The starting design is a 70-residue helical minibinder set against a KipI family sensor histidine kinase inhibitor from Actinomycetes, or possibly one domain of it. All structures and binding outcomes here are computed; none is measured.

Target: MQVLPVGPEALLVDLDGHPDVLGAVAAVGAALRDARERGELPGVVDVVPAARTVLVTAPGDREALREVRALLASVDTAAVPDRAEAGSVELAVHYDGEDLELVARDAGCSVDEVVTLHTGATLTVAFGGFAPGFAYLSGLPAPLQQPRLDTPRPRIPAGAVGVAGEFGGVYPRASPGGWRLLGRLTEDAPVLFDPHRDPPALLQPGTTVRFRDAG

Starting design: MTIEELEDKLFDAQFNPEEFKKVAEEAKAYAKEHPEYKEVVKYILRALFSDLMRKSPKDYVVVSRIIHAI

In silico complex, binder last:
């Protein structure tokens, strides 16, 4: 674990090279959020996890960053965060995605096997990003760990289900994107992001997600 | 302007580095006028600009300062 300054008001925790990078990101993120909830880091504004890093910001409060460094020195990056309220979500999918045959070809299997692999996986929300309600889902079987499209699509519809790199995901809104598309959520699927709901995002870090073939 | 219209504007701005800071300041003004949406506006800003954090942590610190002022 390296702790790097980002100007005078932030620290970047770099966990690249850790034997379980996503687990270490979760452990660091949880420790920092828990300390902030206990009032121990009052100057910390953001704790932002990503695939290999956690960014901690404390605008206008350099002393808060010293407290963060002290806390980070004692974090057990192998500890499993307490997820007593971690939920699970099942999402029904029409597997009619434009890239199913491309994914099958690159995975070395049939389209039916792609669907079986995707529906058979229990995925976990690692972190959010890109768009409100978008969750990066870890735990994809290796054949489904696919490159992005060579040329991103200018418009992917809301509810599109895709894969890119080690992650699965669902587009919560129409957007440009380069993820390979396996299908789309059914029309009765729960809303991924609703600004009038509390919490507004359906998929929170630690939530498990399973996909089901709706035919 | 509705919260949905603000979300759309912020979403479009994330693909334009010169504009994202300006629109994030606009989001701060919106949250001051609509206190019931303060936490949702902060969430939207964090979600949209997480990719910026990976490419330019210094630029995300600017957005984080805007979030703090909400």
């Amino acid at each position: 674990m390296q702790v790097l300054p980002v100007g005078p008001e932030a620290l970047l925790v770099d966990l690249d090279g850790h034997p379980d990078v996503l687990g270490a990101v979760a452990a660091v993120g949880a420790a920092l959020r828990d300390a902030r909830e206990r009032g121990e880091l009052p100057g910390v504004v953001d704790v932002v996890p990503a695939a290999r890093t956690v960014l901690v910001t404390a605008p206008g409060d350099r002393e808060a960053l010293r407290e963060v460094r002290a806390l980070l020195a004692s974090v057990d990056t192998a500890a499993v965060p307490d997820r007593a309220e971690a939920g699970s979500v099942e999402l029904a999918v029409h597997y009619d995605g434009e890239d199913l045959e491309l994914v099958a070809r690159d995975a070395g299997c049939s389209v039916d096997e792609v669907v079986t692999l995707h529906t058979g996986a229990t995925l976990t929300v690692a972190f959010g990003g890109f768009a409100p309600g978008f969750a990066y889902l870890s735990g994809l079987p290796a054949p489904l760990q696919q490159p992005r499209l060579d040329t991103p699509r200018p418009r992917i519809p809301a509810g599109a289900v895709g894969v890119a790199g080690e992650f699965g995901g669902v587009y919560p809104r129409a957007s440009p994107g380069g993820w390979r598309l396996l299908g789309r959520l059914t029309e009765d699927a729960p809303v991924l992001f609703d600004p009038h709901r509390d919490p507004p995002a359906l998929l929170q870090p630690g939530t498990t997600v399973r996909f089901r073939d709706a035919g | 302007m509705t919260i949905e219209e603000l979300e759309d504007k912020l979403f479009d701005a994330q693909f334009n580095p010169e504009e994202f800071k300006k629109v994030a300041e606009e989001a701060k003004a919106y949250a001051k006028e609509h206190p019931e949406y303060k936490e949702v506006v902060k969430y939207i800003l964090r979600a949209l600009f997480s990719d910026l954090m990976r490419k330019s942590p210094k630029d995300y610190v600017v957005v984080s300062r805007i979030i703090h002022a909400i």

The binder's helices 1 and 3 lie against target loops bearing Phe130, Pro132, Arg173 and Phe193. Helix 4 crosses the target's strands at Asp46, Val48, Leu55 and Thr57. Each mutant is built from, and compared with, the best design so far, called the working design.

## Positions 14 and 47

Q: What happens with Gln14 to Lys and Ala47 to Val?

A: Predicted affinity is higher, and both changes are kept. In helix 1, Lys14 hydrogen-bonds to the target's Phe130 backbone, as glutamine does. In helix 3, valine extends alanine's contact with target Pro132 to Gly129 and Ala131. A snugger nonpolar fit may help, though neither change is tested alone.

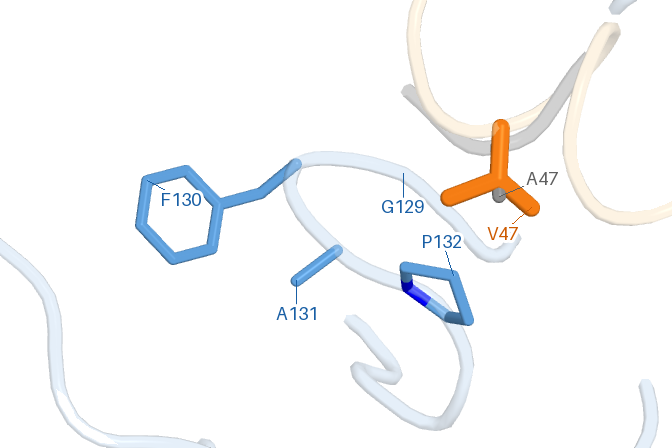
Ala47 to Val beside target Gly129, Phe130, Ala131 and Pro132, with the old side chain gray, the new orange and the target blue. Only one of the repeated predictions is pictured each time, with dashes for its possible hydrogen bonds; the discussion ignores those that don't recur across predictions.

## Positions 7 and 51

Q: How do Glu7 to Leu and Asp51 to Ile fare?

A: They are predicted to impair binding. Leu7, in helix 1, cannot form glutamate's salt bridge with target Arg173. Loop residue Ile51 settles against target Phe130, but the binder's Lys14 loses its hydrogen bond there. The lost polar contacts may outweigh the added packing.

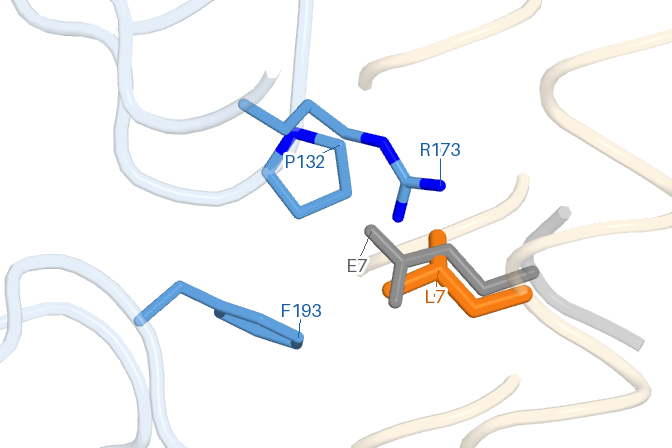
Glu7 to Leu near target Pro132, Arg173 and Phe193.

## Positions 3 and 7

Q: And Glu7 to Leu with Ile3 to Phe?

A: Predicted affinity is essentially unchanged, so the working design stays. Phe3 rests on target Pro195 as isoleucine does, and Leu7 touches only target Arg173. The salt bridge is again absent, which suggests it is dispensable.

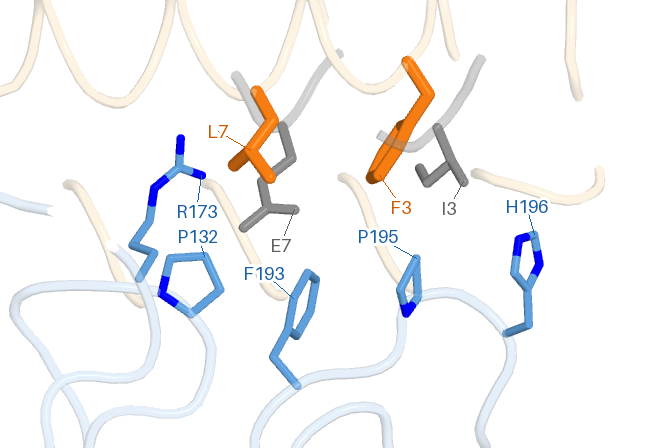
Glu7 to Leu and Ile3 to Phe near target Pro132, Arg173, Phe193 and Pro195.

## Positions 7, 11, 48 and 52

Q: What about Glu7 to Met, Phe11 to His, Leu48 to Thr and Leu52 to Gly?

A: The calculation favors this mutant, which becomes the working design. Met7 gives up the salt bridge but spans the target's nonpolar Pro132, Phe193 and Pro195. Nearby, His11 adds a hydrogen bond to the target's Ala174 backbone. Thr48 largely withdraws from target Pro132, and position 52 makes no lasting contact before or after. The helix 1 changes offer a plausible explanation, but the credit cannot be divided.

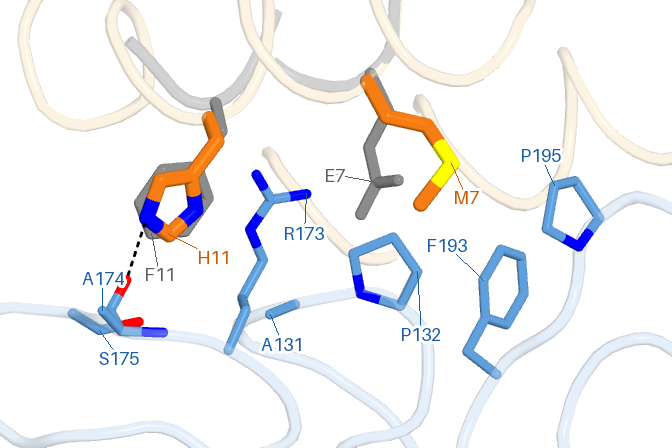
Phe11 to His and Glu7 to Met near target Pro132, Ala174, Phe193 and Pro195.

## Positions 4, 53, 60 and 65

Q: What follows from Glu4 to Asp, Met53 to Gln, Tyr60 to Arg and Arg65 to Asn?

A: Predicted affinity is much lower. The shorter Asp4 loses the hydrogen bond to target His196, and Gln53 leaves target Leu55. In helix 4, Arg60 gives up tyrosine's contact with target Val48, while Asn65 loses the salt bridge to target Glu9. Any of these losses could contribute.

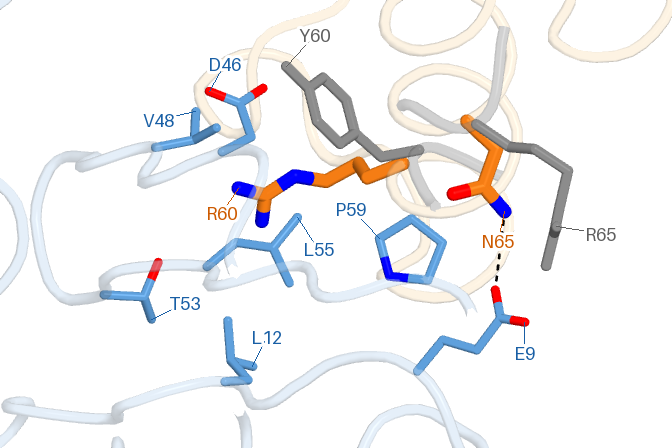
Tyr60 to Arg and Arg65 to Asn near target Glu9, Val48, Leu55 and Pro59.

## Positions 14 and 46

Q: How does the design take Lys14 to Arg with Arg46 to Met?

A: The pair is strongly disfavored by the calculation. Arg14 still touches target Phe130 but lacks lysine's backbone hydrogen bond. In helix 3, neutral Met46 cannot replace the salt bridge to target Asp46, leaving that acid without a likely important partner.

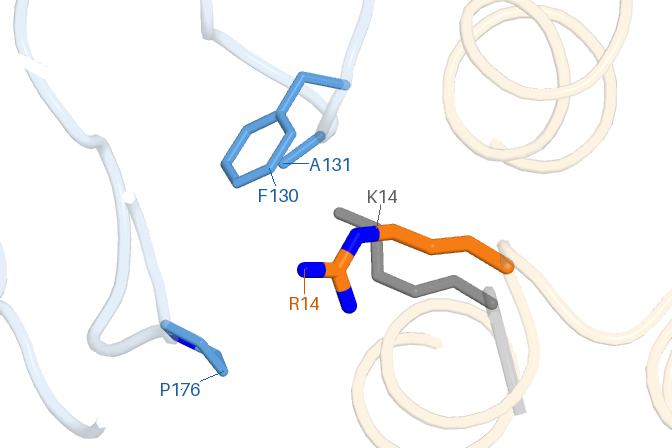
Lys14 to Arg near target Phe130, Ala131 and Pro176.

## Positions 14 and 50

Q: Suppose Lys14 to Arg comes with Ser50 to Gln?

A: This is predicted to impair binding greatly. Loop residue Gln50 trades serine's hydrogen bond to the target's Phe130 backbone for bonds to the backbones of target Pro49 and Gly128. Arg14 again misses lysine's bond, and the binder's His11 loses its bond to target Ala174. Arginine's bulkier tip may fit poorly here, though it is never tested alone.

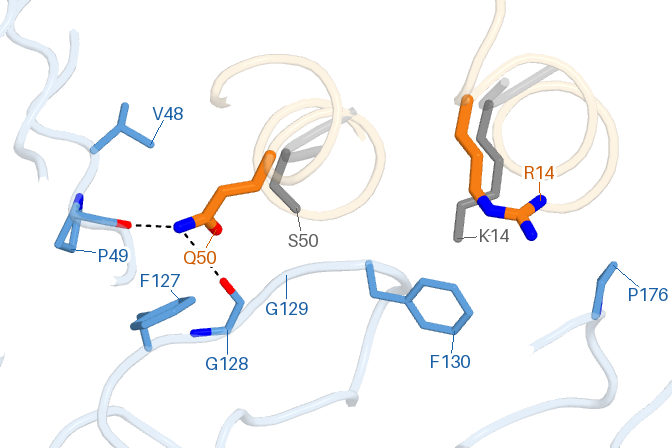
Ser50 to Gln and Lys14 to Arg near target Pro49, Gly128 and Phe130.

## Positions 44, 57, 65 and 67

Q: What comes of Ile44 to Phe, Pro57 to Leu, Arg65 to Gln and Ile67 to Val?

A: Predicted affinity is far lower, and the model finds no reliable placement for the binder, so new contacts cannot be read. In the working design, Ile44 of helix 3 lies against target Pro132 and Phe193, where a ring might crowd. Gln65 also lacks the charge that pairs with target Glu9.

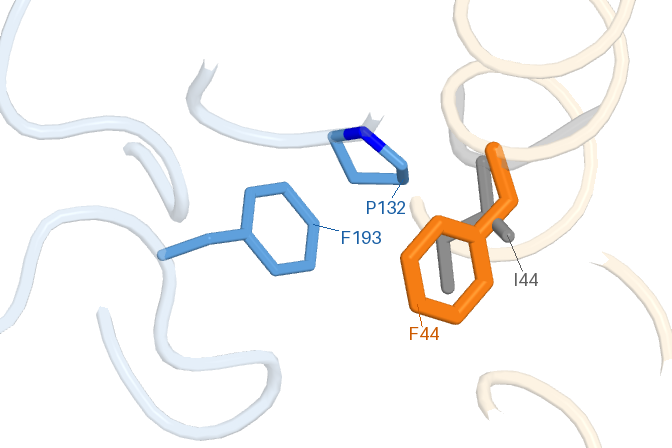
Ile44 to Phe with target Pro132 and Phe193.

## Position 64

Q: What does Ser64 to Trp do alone?

A: It is predicted to impair binding. Serine, in helix 4, hydrogen-bonds to target Asp46 and Thr57. Tryptophan keeps the Thr57 bond and reaches target Glu9 and Pro59, but loses Asp46, while the binder's Pro57 leaves target Val6. This spot seems to suit a small polar side chain.

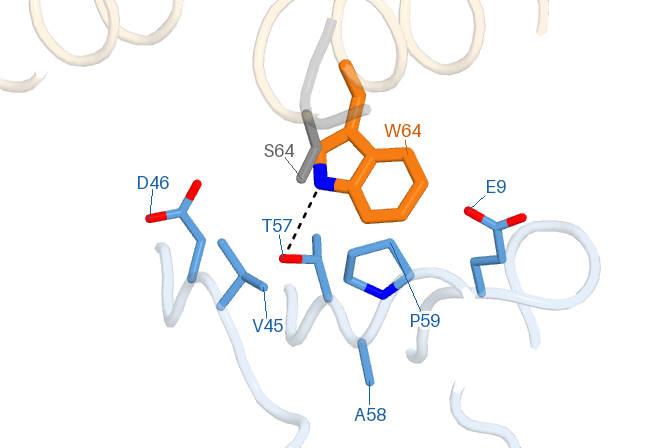
Ser64 to Trp near target Glu9, Asp46, Thr57 and Pro59.

## Positions 7, 15, 44 and 57

Q: How about Met7 to Gln, Phe15 to Tyr, Ile44 to Val and Pro57 to Leu?

A: The calculation disfavors them heavily. Polar Gln7 keeps target Phe193 but loses Pro132 and Pro195, and loop residue Tyr15 leaves target Pro176. Val44 retains isoleucine's partners, while Leu57 adds target Leu12 and Leu55. Weaker packing around helix 1 may be responsible, though the contacts hardly explain so large a drop.

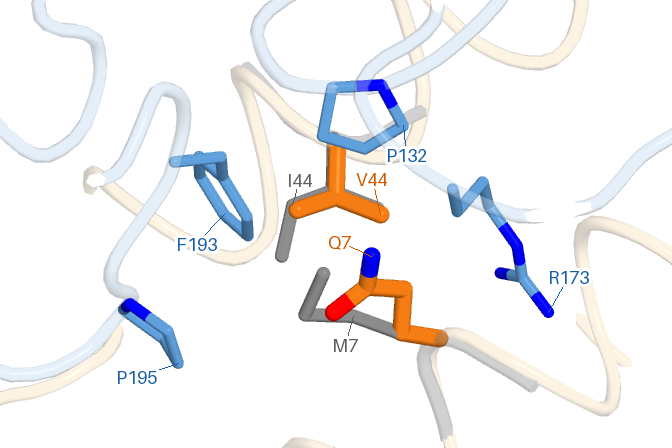
Met7 to Gln and Ile44 to Val near target Pro132, Phe193 and Pro195.

## Positions 8, 44, 47 and 64

Q: What results from Asp8 to Ile, Ile44 to Glu, Val47 to Leu and Ser64 to Gly?

A: Predicted affinity is much lower, with no trustworthy model of the complex. Ile8 cannot form aspartate's salt bridge to target Arg173, and Gly64 lacks serine's hydroxyl. Glu44 would bring charge to a nonpolar patch, and Leu47 might crowd the target's Phe130 loop. These remain unseparated possibilities.

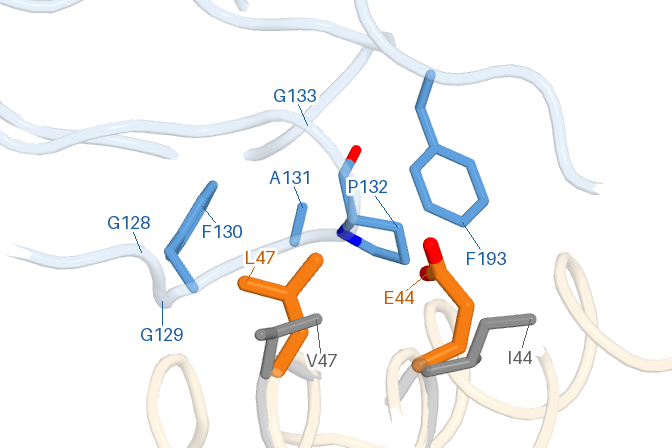
Val47 to Leu and Ile44 to Glu, laid onto the working design's pose, near target Phe130, Pro132 and Phe193.

## Positions 4, 7, 46 and 53

Q: Where do Glu4 to Tyr, Met7 to Gln, Arg46 to Ser and Met53 to Phe lead?

A: They lead to lower predicted affinity. Tyr4 keeps the hydrogen bond to target His196, and Phe53 extends methionine's contact with target Leu55 to Val48 and Ala50. But Gln7 again loses both target prolines, and Ser46 offers target Asp46 a hydrogen bond in place of a salt bridge. The gains apparently fail to compensate.

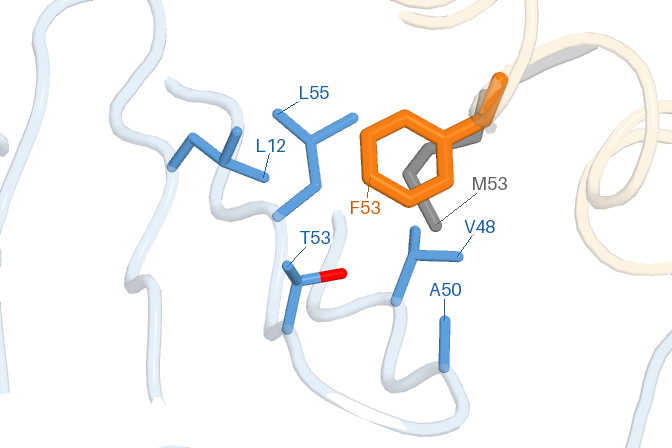
Met53 to Phe near target Val48, Ala50 and Leu55.

## Positions 53 and 64

Q: What is the effect of Met53 to Val with Ser64 to Tyr?

A: The calculation disfavors the pair. The shorter Val53 no longer reaches target Leu55. Tyr64 loses serine's hydrogen bonds and leans on target Val48, which the binder's Tyr60 vacates. As with tryptophan, a ring seems a poor exchange for serine.

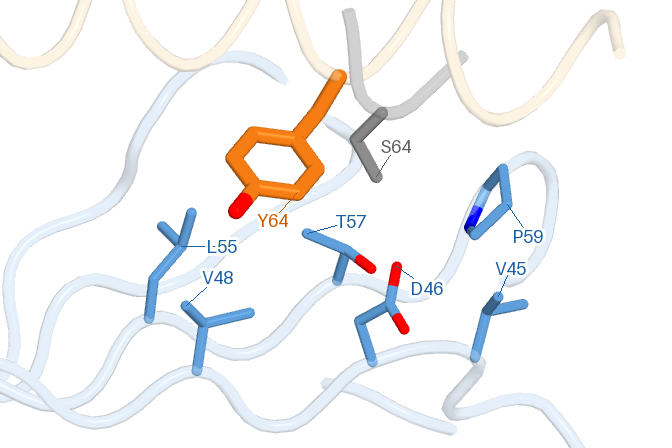
Ser64 to Tyr near target Asp46, Val48 and Thr57.

## Position 54

Q: What does Arg54 to Asn do?

A: It is predicted to improve binding and joins the working design. Arginine in this loop has no lasting target contact. Asparagine nestles against target Leu12 and Ala50 and hydrogen-bonds to target Thr53 and the Val48 backbone. The binder's Ser50 and Gly52 also gain backbone-to-backbone bonds with target Phe130 and Ala51, respectively. The compact amide appears to seat the whole loop.

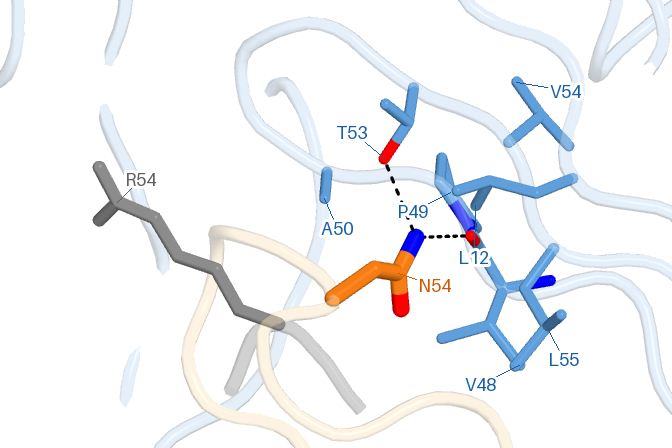
Arg54 to Asn near target Leu12, Val48, Ala50 and Thr53.

## Position 67

Q: Does Ile67 to Val matter on its own?

A: Predicted affinity holds about level, and isoleucine stays. This helix 4 residue only grazes target Asp46, so there is probably little to lose when valine falls short of it.

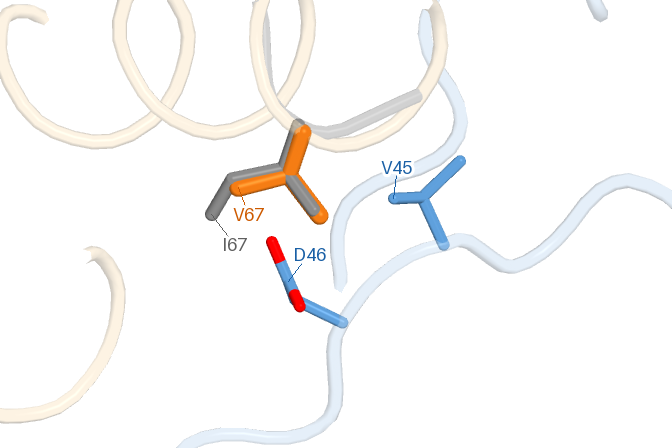
Ile67 to Val near target Val45 and Asp46.

## Position 58

Q: What about Lys58 to Arg?

A: The calculation shows no clear preference, so lysine remains. Arginine keeps the charge in helix 4 but only brushes target Val6, where lysine rests. That contact seems to contribute little.

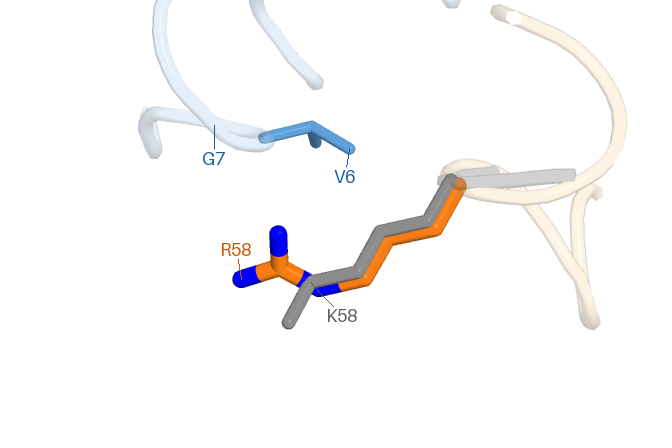
Lys58 to Arg near target Val6 and Gly7.

## Positions 47 and 54

Q: What happens with Val47 to Ala and Asn54 to Arg?

A: Predicted affinity is lower, and neither change is kept. Ala47 retains its backbone bond to target Phe130 but loses Gly129 and Ala131. Arg54 gives up asparagine's contacts. Since position 54 matters alone, it could explain the drop without any contribution from position 47.

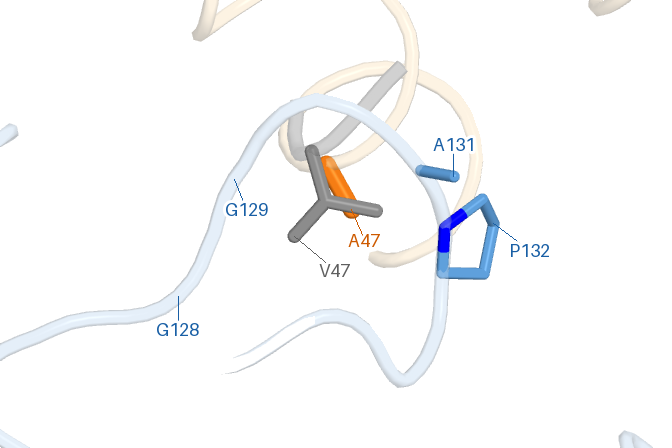
Val47 to Ala near target Gly129, Ala131 and Pro132.

## The final design

The best design carries Glu7 to Met, Phe11 to His, Gln14 to Lys, Ala47 to Val, Leu48 to Thr, Leu52 to Gly and Arg54 to Asn. Its predicted affinity is far higher than the starting design's, and its interface is modelled with confidence.

Final design: MTIEELMDKLHDAKFNPEEFKKVAEEAKAYAKEHPEYKEVVKYILRVTFSDGMNKSPKDYVVVSRIIHAI

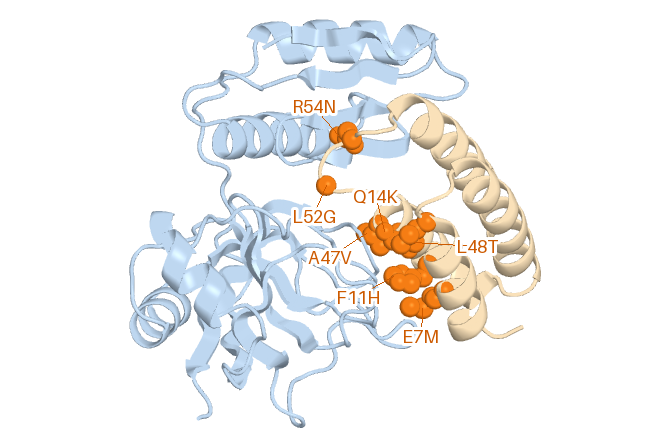
The final complex, with the target pale blue, the binder pale orange and the side chains that differ from the start as orange spheres.

## What this target wants

The predictions favor nonpolar side chains of moderate size around target Pro132 and Phe193, supplied by the binder's Met7, Ile44 and Val47. They favor hydrogen-bonding partners for exposed target backbone: His11 for Ala174, Lys14 and Ser50 for Phe130, and Asn54 for Val48. Along the target's strands, the favored design places the binder's Tyr60 ring over Val48 and Leu55, and its small, polar Ser64 by Asp46 and Thr57. It keeps salt bridges from binder Asp8, Arg46 and Arg65 to target Arg173, Asp46 and Glu9, respectively.

Single changes support asparagine over arginine at binder position 54 and serine over tryptophan at 64, while 58 and 67 tolerate conservative swaps. Less certainly, because the changes come in groups, the predictions argue against Arg14, Gln7, a ring or charge at 44, and removing the charge at 46 or 65.